# Nanobody edits against coenzyme PQQ synthesis D

The target was coenzyme PQQ synthesis D from Gloeothece.

Target sequence: MLFKFRSDIKLYKFEDLGIVLDETKETCYILNQTATWLLSMMSEFVTLEDLSTLAKQKYQTETKDNIFFEIQEIMRYLSERNIIEVKFCGD

Starting nanobody, numbered sequentially along the chain: QVQLVESGGGSVQAGGSLRLSCAASGQTYSLHVMGWFRQAPGKEREGVAALSLKSGEPYYADSVKGRFTVSLDNAKNTVYLQMNSLKPEDTALYYCAAFGSIEDNPQGQEFEVYWGQGTQVTVSA

Backbone model:
């Protein structure tokens, strides 16, 4: 399964905050630092394993026992709100 | 339902200061965040600073951290952007935005966005 940030909406990054804006609907989502970072790693189609590897590398100085679960919860949140595209293919 | 009026833009030499204001009116009780965005010619719009209206916590883009300060006058529903140590690369059209709760969405993470018309900031070398 492959994941990508939708190209028709915008992510605005601040230090510890992200704002995803769909200007056609005049709505937005406010994201924490981890969700904002994950979303910025999805400019091209990537796997969950790719994201998990990048997250472990970025947050290695923090307690990482639950980093995988945090990633899965964030990905579920983004998918449920159609912030990311989900592609099922032979890869 | 919410109207935003920006003011305080203008021209200044590098190293100078400006203070932008954004007055919110209408159904302002629903607002959770107010912030500043900017767009330079030929560039994408970017976030500058944001302020939680619930906690008072400010957030800054890396490019302005330490030089810009966002603040709130609660009595006037007005957010300010104090811009110090201005550089030519700060030249842009600055927009105020406000983010308010959607009444039928109690989960609290989806918001309506309201935009101001923009105010020009020009910084000369």
């Amino acid at each position: 399964m492959l994941f990508k940030f939708r190209s028709d909406i915008k992510l605005y990054k601040f230090e510890d905050l992200g704002i995803v804006l769909d200007e056609t609907k005049e709505t937005c989502y406010i994201l924490n630092q981890t969700a904002t970072w994950l979303l910025s790693m999805m400019s091209e189609f990537v796997t969950l394993e790719d994201l998990s590897t990048l997250a472990k590398q970025k947050y290695q100085t923090e307690t990482k026992d639950n980093i995988f679960f945090e990633i899965q919860e964030i990905m579920r949140y983004l998918s449920e709100r159609n912030i990311i595209e989900v592609k099922f293919c032979g890869d | 339902q919410v109207q935003l009026v920006e003011s305080g833009g203008g021209s200044v030499q590098a190293g100078g200061s400006l203070r932008l204001s954004c007055a919110a009116s209408g159904q302002t009780y629903s607002l959770h965040v107010m912030g500043w965005f900017r767009q330079a010619p030929g560039k994408e719009r970017e976030g500058v600073a944001a302020l939680s209206l619930k906690s008072g916590e400010p957030y800054y883009a890396d490019s302005v951290k330490g030089r810009f300060t966002v603040s709130l006058d609660n009595a006037k529903n007005t957010v300010y952007l104090q811009m110090n140590s201005l550089k030519p690369e700060d030249t842009a059209l600055y927009y105020c935005a406000a983010f308010g709760s959607i009444e039928d969405n109690p989960q609290g993470q989806e918001f309506e966005v309201y935009w101001g018309q923009g105010t020009q900031v020009t910084v000369s070398a």

All structures and binding effects described here were predicted by a model, and experiments might show otherwise.

## Design 1: Ala50Leu and Gln109Tyr

In the starting nanobody, which served as the template, CDR2 Ala50 rested against target Phe14, and CDR3 Gln109 against target Tyr77. Replacing them with leucine and tyrosine left computed binding about the same. Leu50 additionally reached target Ile19, while Tyr109 only grazed target residues 28–30 and Tyr77. Neither edit was kept.

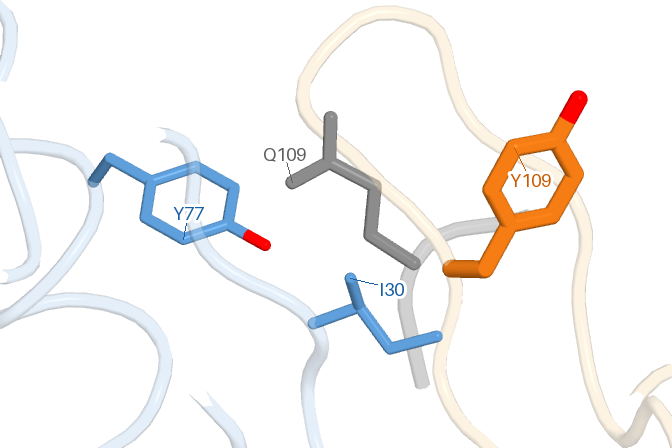
Gln109Tyr, with the old side chain in gray, the new one in orange, and target Ile30 and Tyr77 in blue. Here and below, any dashes link polar atoms that lie close in one sampled model; only those that persist from model to model count as bonds in the text.

## Design 2: Tyr59Phe

CDR2 Tyr59, which lay against target Asp16 and Leu17, became phenylalanine. The prediction was essentially unchanged, and the template stood. Phe59 contacted target Phe14 and Leu17, suggesting that the hydroxyl was dispensable beside this hydrophobic patch.

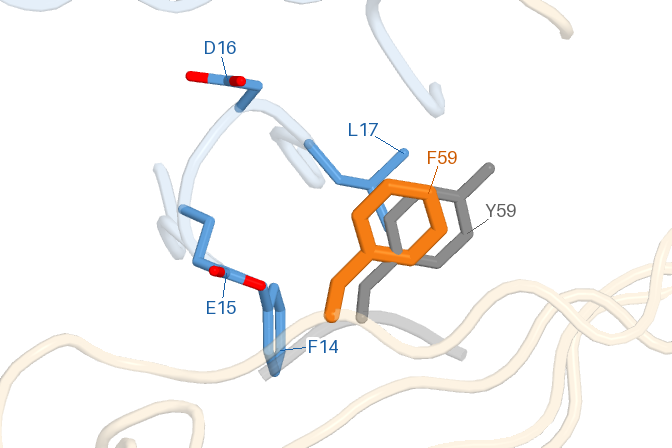
Tyr59Phe beside target Phe14, Glu15, Asp16 and Leu17.

## Design 3: Asn105His, Gln109Ser and Phe111Tyr

Among these CDR3 positions, Asn105 had no stable partner, Gln109 touched target Tyr77, and Phe111 contacted target Cys28 and Ile30, with a backbone hydrogen bond to Cys28. The design was predicted to bind better and became the template.

His105 now lay against target Tyr77, and Ser109 paired its backbone with that of target Ile30. Tyr111 retained the backbone bond and the Ile30 contact. Nearby, binder Pro106 and Gln107 gained hydrogen bonds to target Asn32. More extensive pairing along the target strand may explain the gain, although no single edit could be credited.

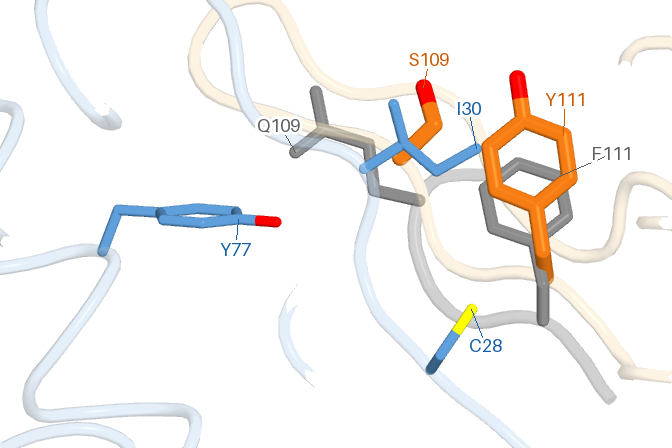
Phe111Tyr and Gln109Ser with target Cys28, Ile30 and Tyr77.

## Design 4: Glu110Leu

CDR3 Glu110, which leaned on target Tyr29, was changed to leucine. Computed binding went up, and the edit was carried forward. Leu110 contacted the same tyrosine, and binder Val113 regained a contact with target Leu21 lost in the previous design. A nonpolar side chain probably suited the aromatic ring better than a carboxylate, which is costly to shield from water.

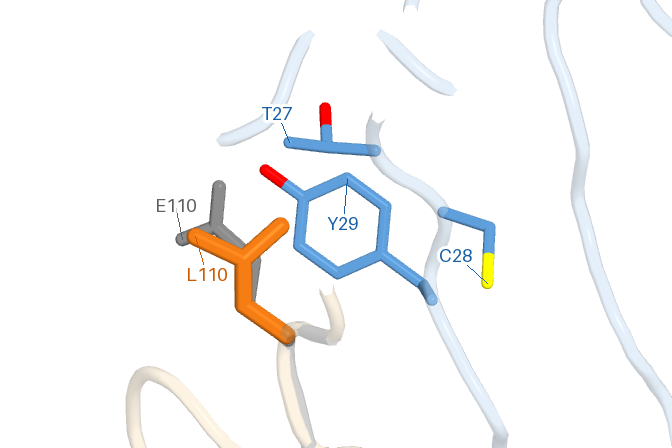
Glu110Leu next to target Thr27, Cys28 and Tyr29.

## Design 5: Pro106Gly and Ser109Ala

CDR3 Pro106 and Ser109 hydrogen-bonded through their backbones to target Asn32 and Ile30, respectively. With glycine and alanine in their places, the design came out far behind in the prediction and was dropped. Both bonds persisted, so the contacts did not explain the loss. Removing the rigid proline ring or the serine hydroxyl may have destabilized the loop's shape.

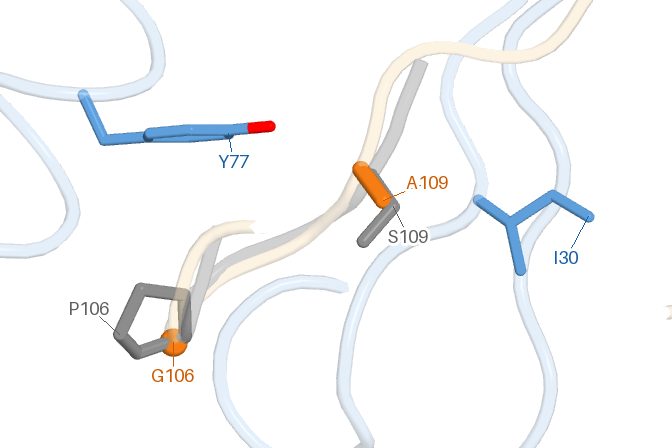
Ser109Ala and Pro106Gly with target Ile30 and Tyr77.

## Design 6: Ser109Phe

Binder Ser109, the backbone partner of target Ile30, was next edited alone, to phenylalanine. The result was a large predicted loss, and serine stayed. Phe109 kept the backbone bond and binder Glu103 gained a salt bridge to target Arg81, but binder Val113 lost contact with target Leu21.

The bulky ring may have fitted poorly in the loop as now arranged. Tyrosine had been tolerated here in design 1, but it had replaced glutamine in a loop that lacked this backbone pairing.

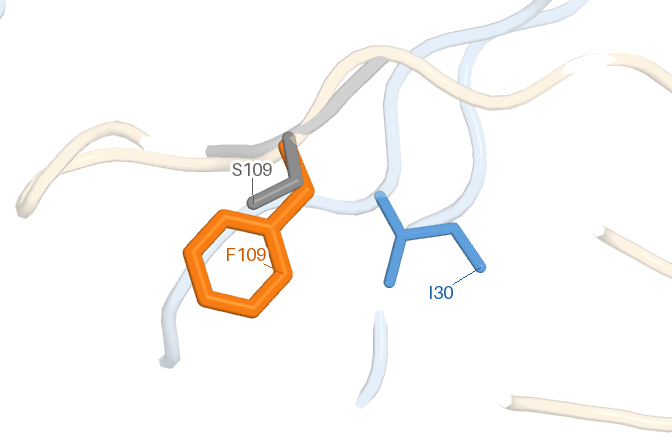
Ser109Phe beside target Ile30.

## Design 7: Gln107Ile and Val113Ile

In CDR3, Gln107 hydrogen-bonded to target Asn32 and touched Ile74 and Tyr77 on a target helix. Val113 contacted target Leu21 and residues 26–28, pairing its backbone with Glu26. Isoleucine at both sites gave a better predicted binder, which became the template.

Ile107 kept only the backbone pairing with Asn32 but extended its helix contacts to target Glu73, while Ile113 had the same partners as valine. Better hydrophobic coverage of the helix was a plausible cause, though the edits were not tested separately.

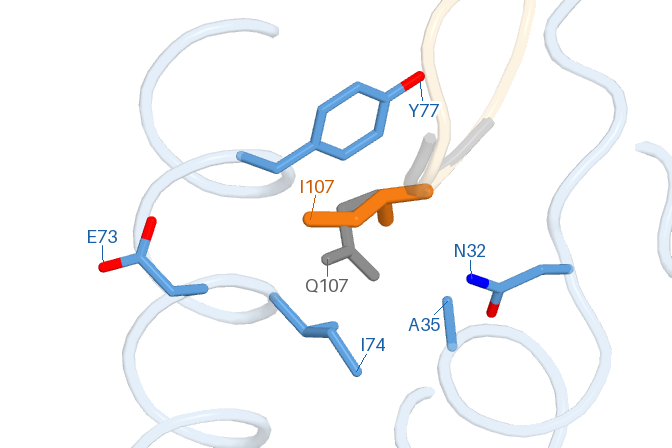
Gln107Ile among target Asn32, Ala35, Glu73, Ile74 and Tyr77.

## Design 8: Ile102Val, Gly108Leu and Ser109Tyr

Before these CDR3 edits, Ile102 brushed target Thr27, the Gly108 backbone hydrogen-bonded to target Tyr77, and Ser109 paired with target Ile30. Computed binding went down sharply, and the template was retained.

Val102 had no stable contact, Tyr109 kept the pairing, and Leu108 reached target Tyr29, Leu31, Tyr77 and Arg81. Farther along, binder Ile113 lost target Thr27 and Cys28. Added bulk may have displaced the loop, consistent with the effect of Ser109Phe alone.

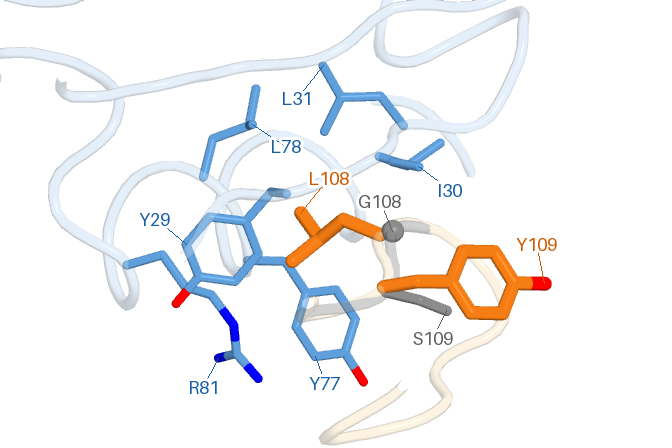
Gly108Leu and Ser109Tyr with target Tyr29, Ile30, Leu31, Tyr77 and Arg81.

## Design 9: Ile102Ser, Leu110Val and Tyr111Leu

These edits replaced CDR3 Ile102, which skimmed target Thr27, along with Leu110 and Tyr111, which lay on target Tyr29 and Ile30. The design was a much poorer predicted binder and was discarded.

Ser102 found no lasting partner. Val110 and Leu111 preserved the earlier contacts, and Leu111 also packed against target Cys28. However, binder Phe99 lost target Ile30, and binder Ile113 lost target Thr27 and Cys28. The smaller side chains may have loosened the surrounding packing.

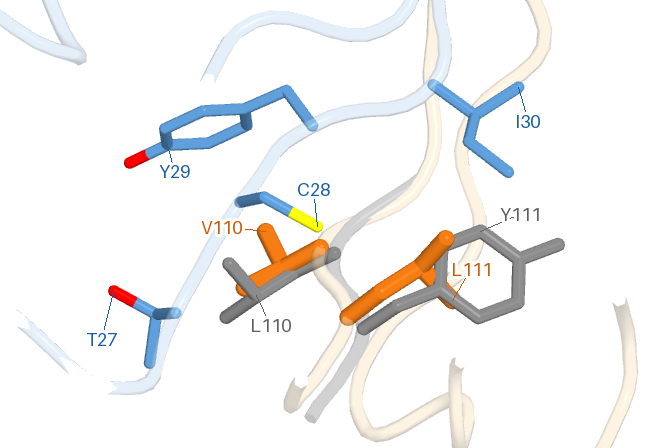
Tyr111Leu and Leu110Val along target Thr27, Cys28, Tyr29 and Ile30.

## Design 10: His105Thr and Leu110Tyr

CDR3 His105 touched target Tyr77, and Leu110 touched target Tyr29. With threonine and tyrosine substituted, the nanobody was predicted to bind worse, so neither edit was kept. Thr105 still met Tyr77, while Tyr110 spread over target residues 27–29 and hydrogen-bonded to Thr27. These broader contacts offered no clear reason for the decline.

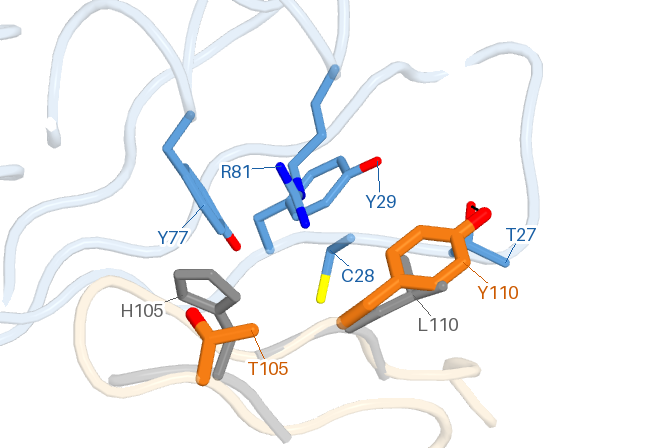
Leu110Tyr and His105Thr with target Thr27, Cys28, Tyr29, Tyr77 and Arg81.

## Design 11: Phe99Tyr, Ile107Glu and Leu110Ala

In the template's CDR3, Phe99 contacted target Ile19, Cys28 and Ile30, Ile107 lay on the target helix, and Leu110 covered target Tyr29. Editing all three brought a large predicted loss, and the design was dropped. The nanobody could not be placed reliably, leaving its new contacts unknown. Each edit added polarity or removed nonpolar surface at a largely hydrophobic contact, which may have contributed.

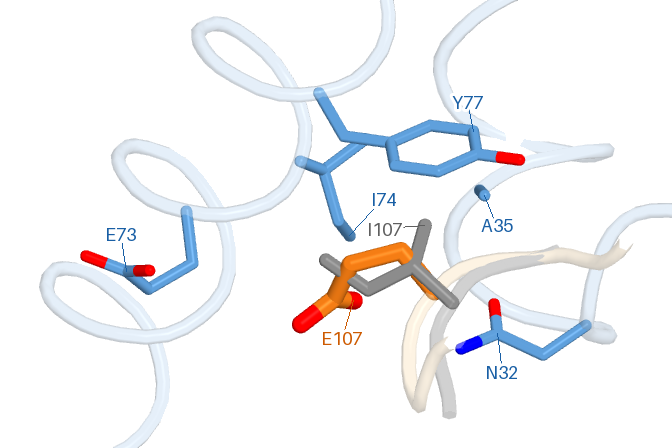
Ile107Glu with target Asn32, Glu73, Ile74 and Tyr77.

## Design 12: Glu112Leu

CDR3 Glu112, which sat near the similarly negative target Glu26, became leucine. Computed binding held about level, and the template stood. Leu112 rested on Glu26, and binder Trp115 gained contact with target Leu21. The apparent repulsion may have been weak, perhaps screened by solvent.

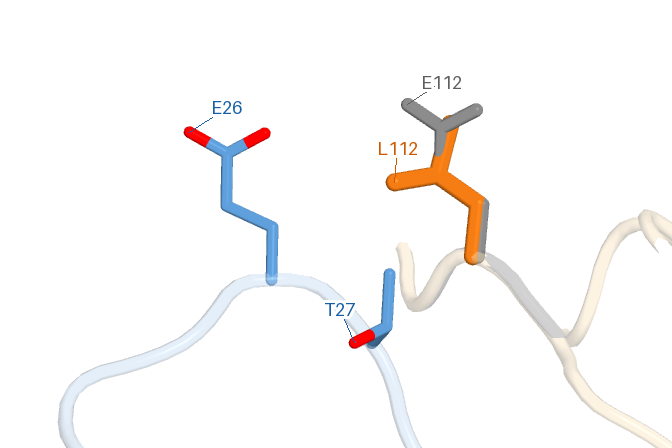
Glu112Leu beside target Glu26 and Thr27.

## Design 13: Ile102Leu and Ile107Tyr

In CDR3, Ile102 lightly touched target Thr27, while Ile107 paired with target Asn32 and contacted target Glu73, Ile74 and Tyr77. Leucine and tyrosine at these sites produced no clear predicted gain or loss and were not adopted. Both reproduced the old contacts, suggesting that the helix surface could accommodate an aromatic ring.

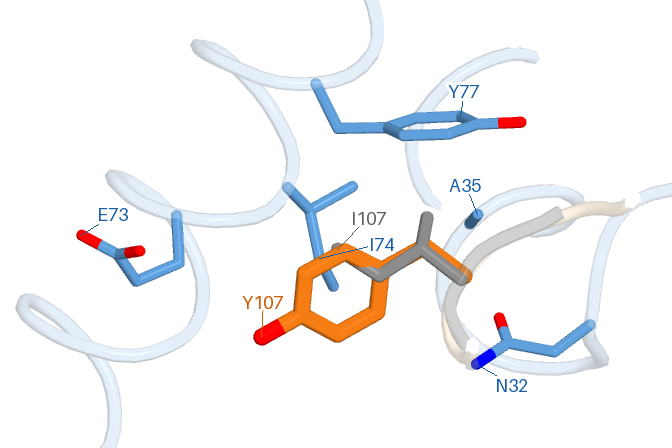
Ile107Tyr among target Asn32, Glu73, Ile74 and Tyr77.

## Design 14: Val33Met, Phe99Val and Tyr111Asn

CDR1 Val33 and CDR3 Phe99 and Tyr111 all touched target Ile30, with Phe99 also reaching target Ile19 and Cys28. The edited design came out roughly even in the prediction, leaving the template in place.

Met33 contacted target Leu17 instead, Val99 only grazed Cys28 and Ile30, and Asn111 kept both the Ile30 contact and the backbone bond to Cys28. Framework Arg45 and Trp115 gained packing against target Tyr12 and Leu21, respectively, possibly offsetting the loss of the aromatic rings.

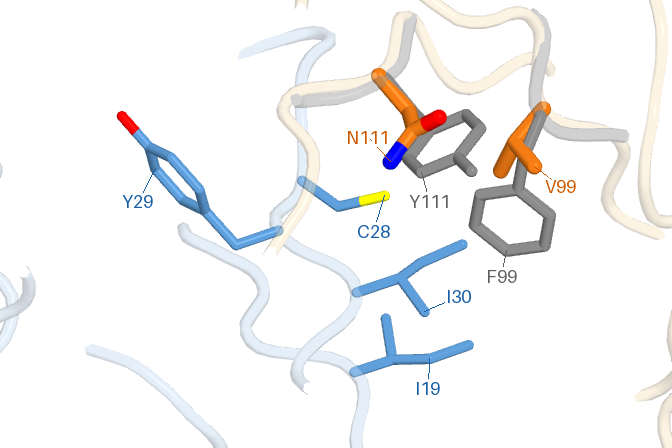
Tyr111Asn and Phe99Val with target Ile19, Cys28, Tyr29 and Ile30.

## Design 15: Tyr59Ile and Tyr111Arg

CDR2 Tyr59 lay against target Phe14 and Leu17, and CDR3 Tyr111 against target Ile30. Changing them to isoleucine and arginine lowered computed binding, and both edits were discarded.

The new residues kept the same partners, but binder Val33 lost target Ile30, framework Phe37 lost target Phe14, and framework Arg45 lost its salt bridge to target Glu23. The edits may have shifted how the nanobody sat on the target.

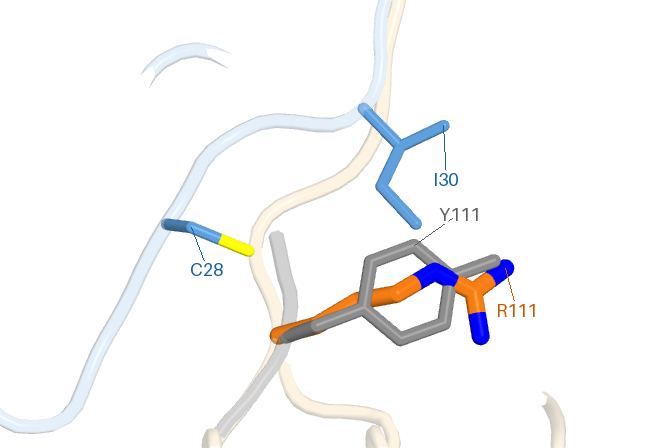
Tyr111Arg beside target Cys28 and Ile30.

## Design 16: Ile107Tyr

CDR3 Ile107, in contact with target Glu73, Ile74 and Tyr77, was changed to tyrosine on its own. The design was predicted to bind about as well as the template, and isoleucine stayed. Tyr107 preserved those contacts and the backbone pairing with target Asn32, suggesting that either side chain supplied enough nonpolar surface.

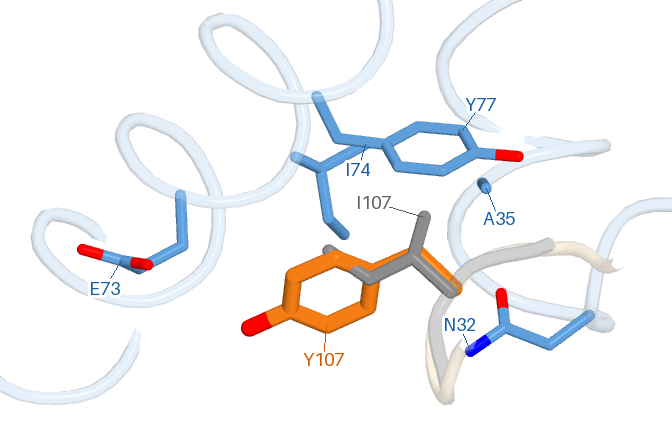
Ile107Tyr with target Asn32, Ala35, Glu73, Ile74 and Tyr77.

## The final design and the target's preferences

Design 7 was the best overall and was predicted to bind far better than the starting nanobody, with a confidently modelled interface. It carried Asn105His, Gln107Ile, Gln109Ser, Glu110Leu, Phe111Tyr and Val113Ile, all in CDR3.

Final sequence: QVQLVESGGGSVQAGGSLRLSCAASGQTYSLHVMGWFRQAPGKEREGVAALSLKSGEPYYADSVKGRFTVSLDNAKNTVYLQMNSLKPEDTALYYCAAFGSIEDHPIGSLYEIYWGQGTQVTVSA

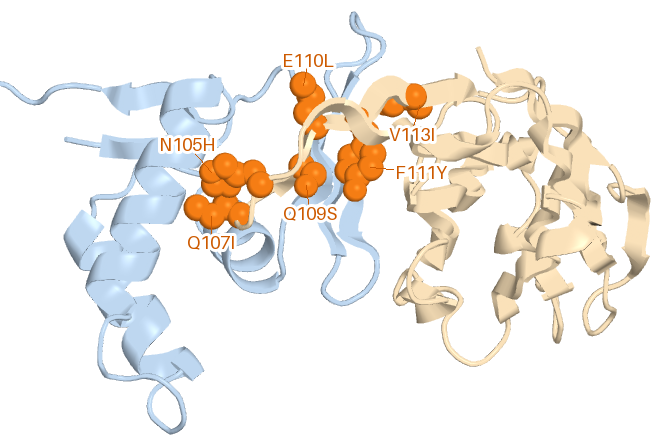
The final complex, with the target in pale blue, the binder in pale orange, and side chains that differ from the start as orange spheres.

The predictions favored a CDR3 running alongside the target strand, with the backbones of binder residues 107, 109, 111 and 113 paired to target Asn32, Ile30, Cys28 and Glu26. Outside this loop, binder Phe37, Ala50 and Tyr59 surrounded target Phe14. Framework Glu44, Arg45 and Lys65 formed salt bridges with target Lys10, Glu23 and Glu15.

The favored side chains were leucine at 110 against target Tyr29, isoleucine or tyrosine at 107 against the helix, and serine at 109, in a loop that retained His105, Pro106 and Gly108. Position 111 accepted tyrosine or, alongside other edits, asparagine, and position 112 accepted glutamate or leucine.

The clearest thing to avoid was a bulky ring in place of Ser109. Combinations that replaced Leu110, Pro106 or Gly108, or put a charge at 107 or 111, also came out behind in the prediction, although individual responsibility remained unresolved.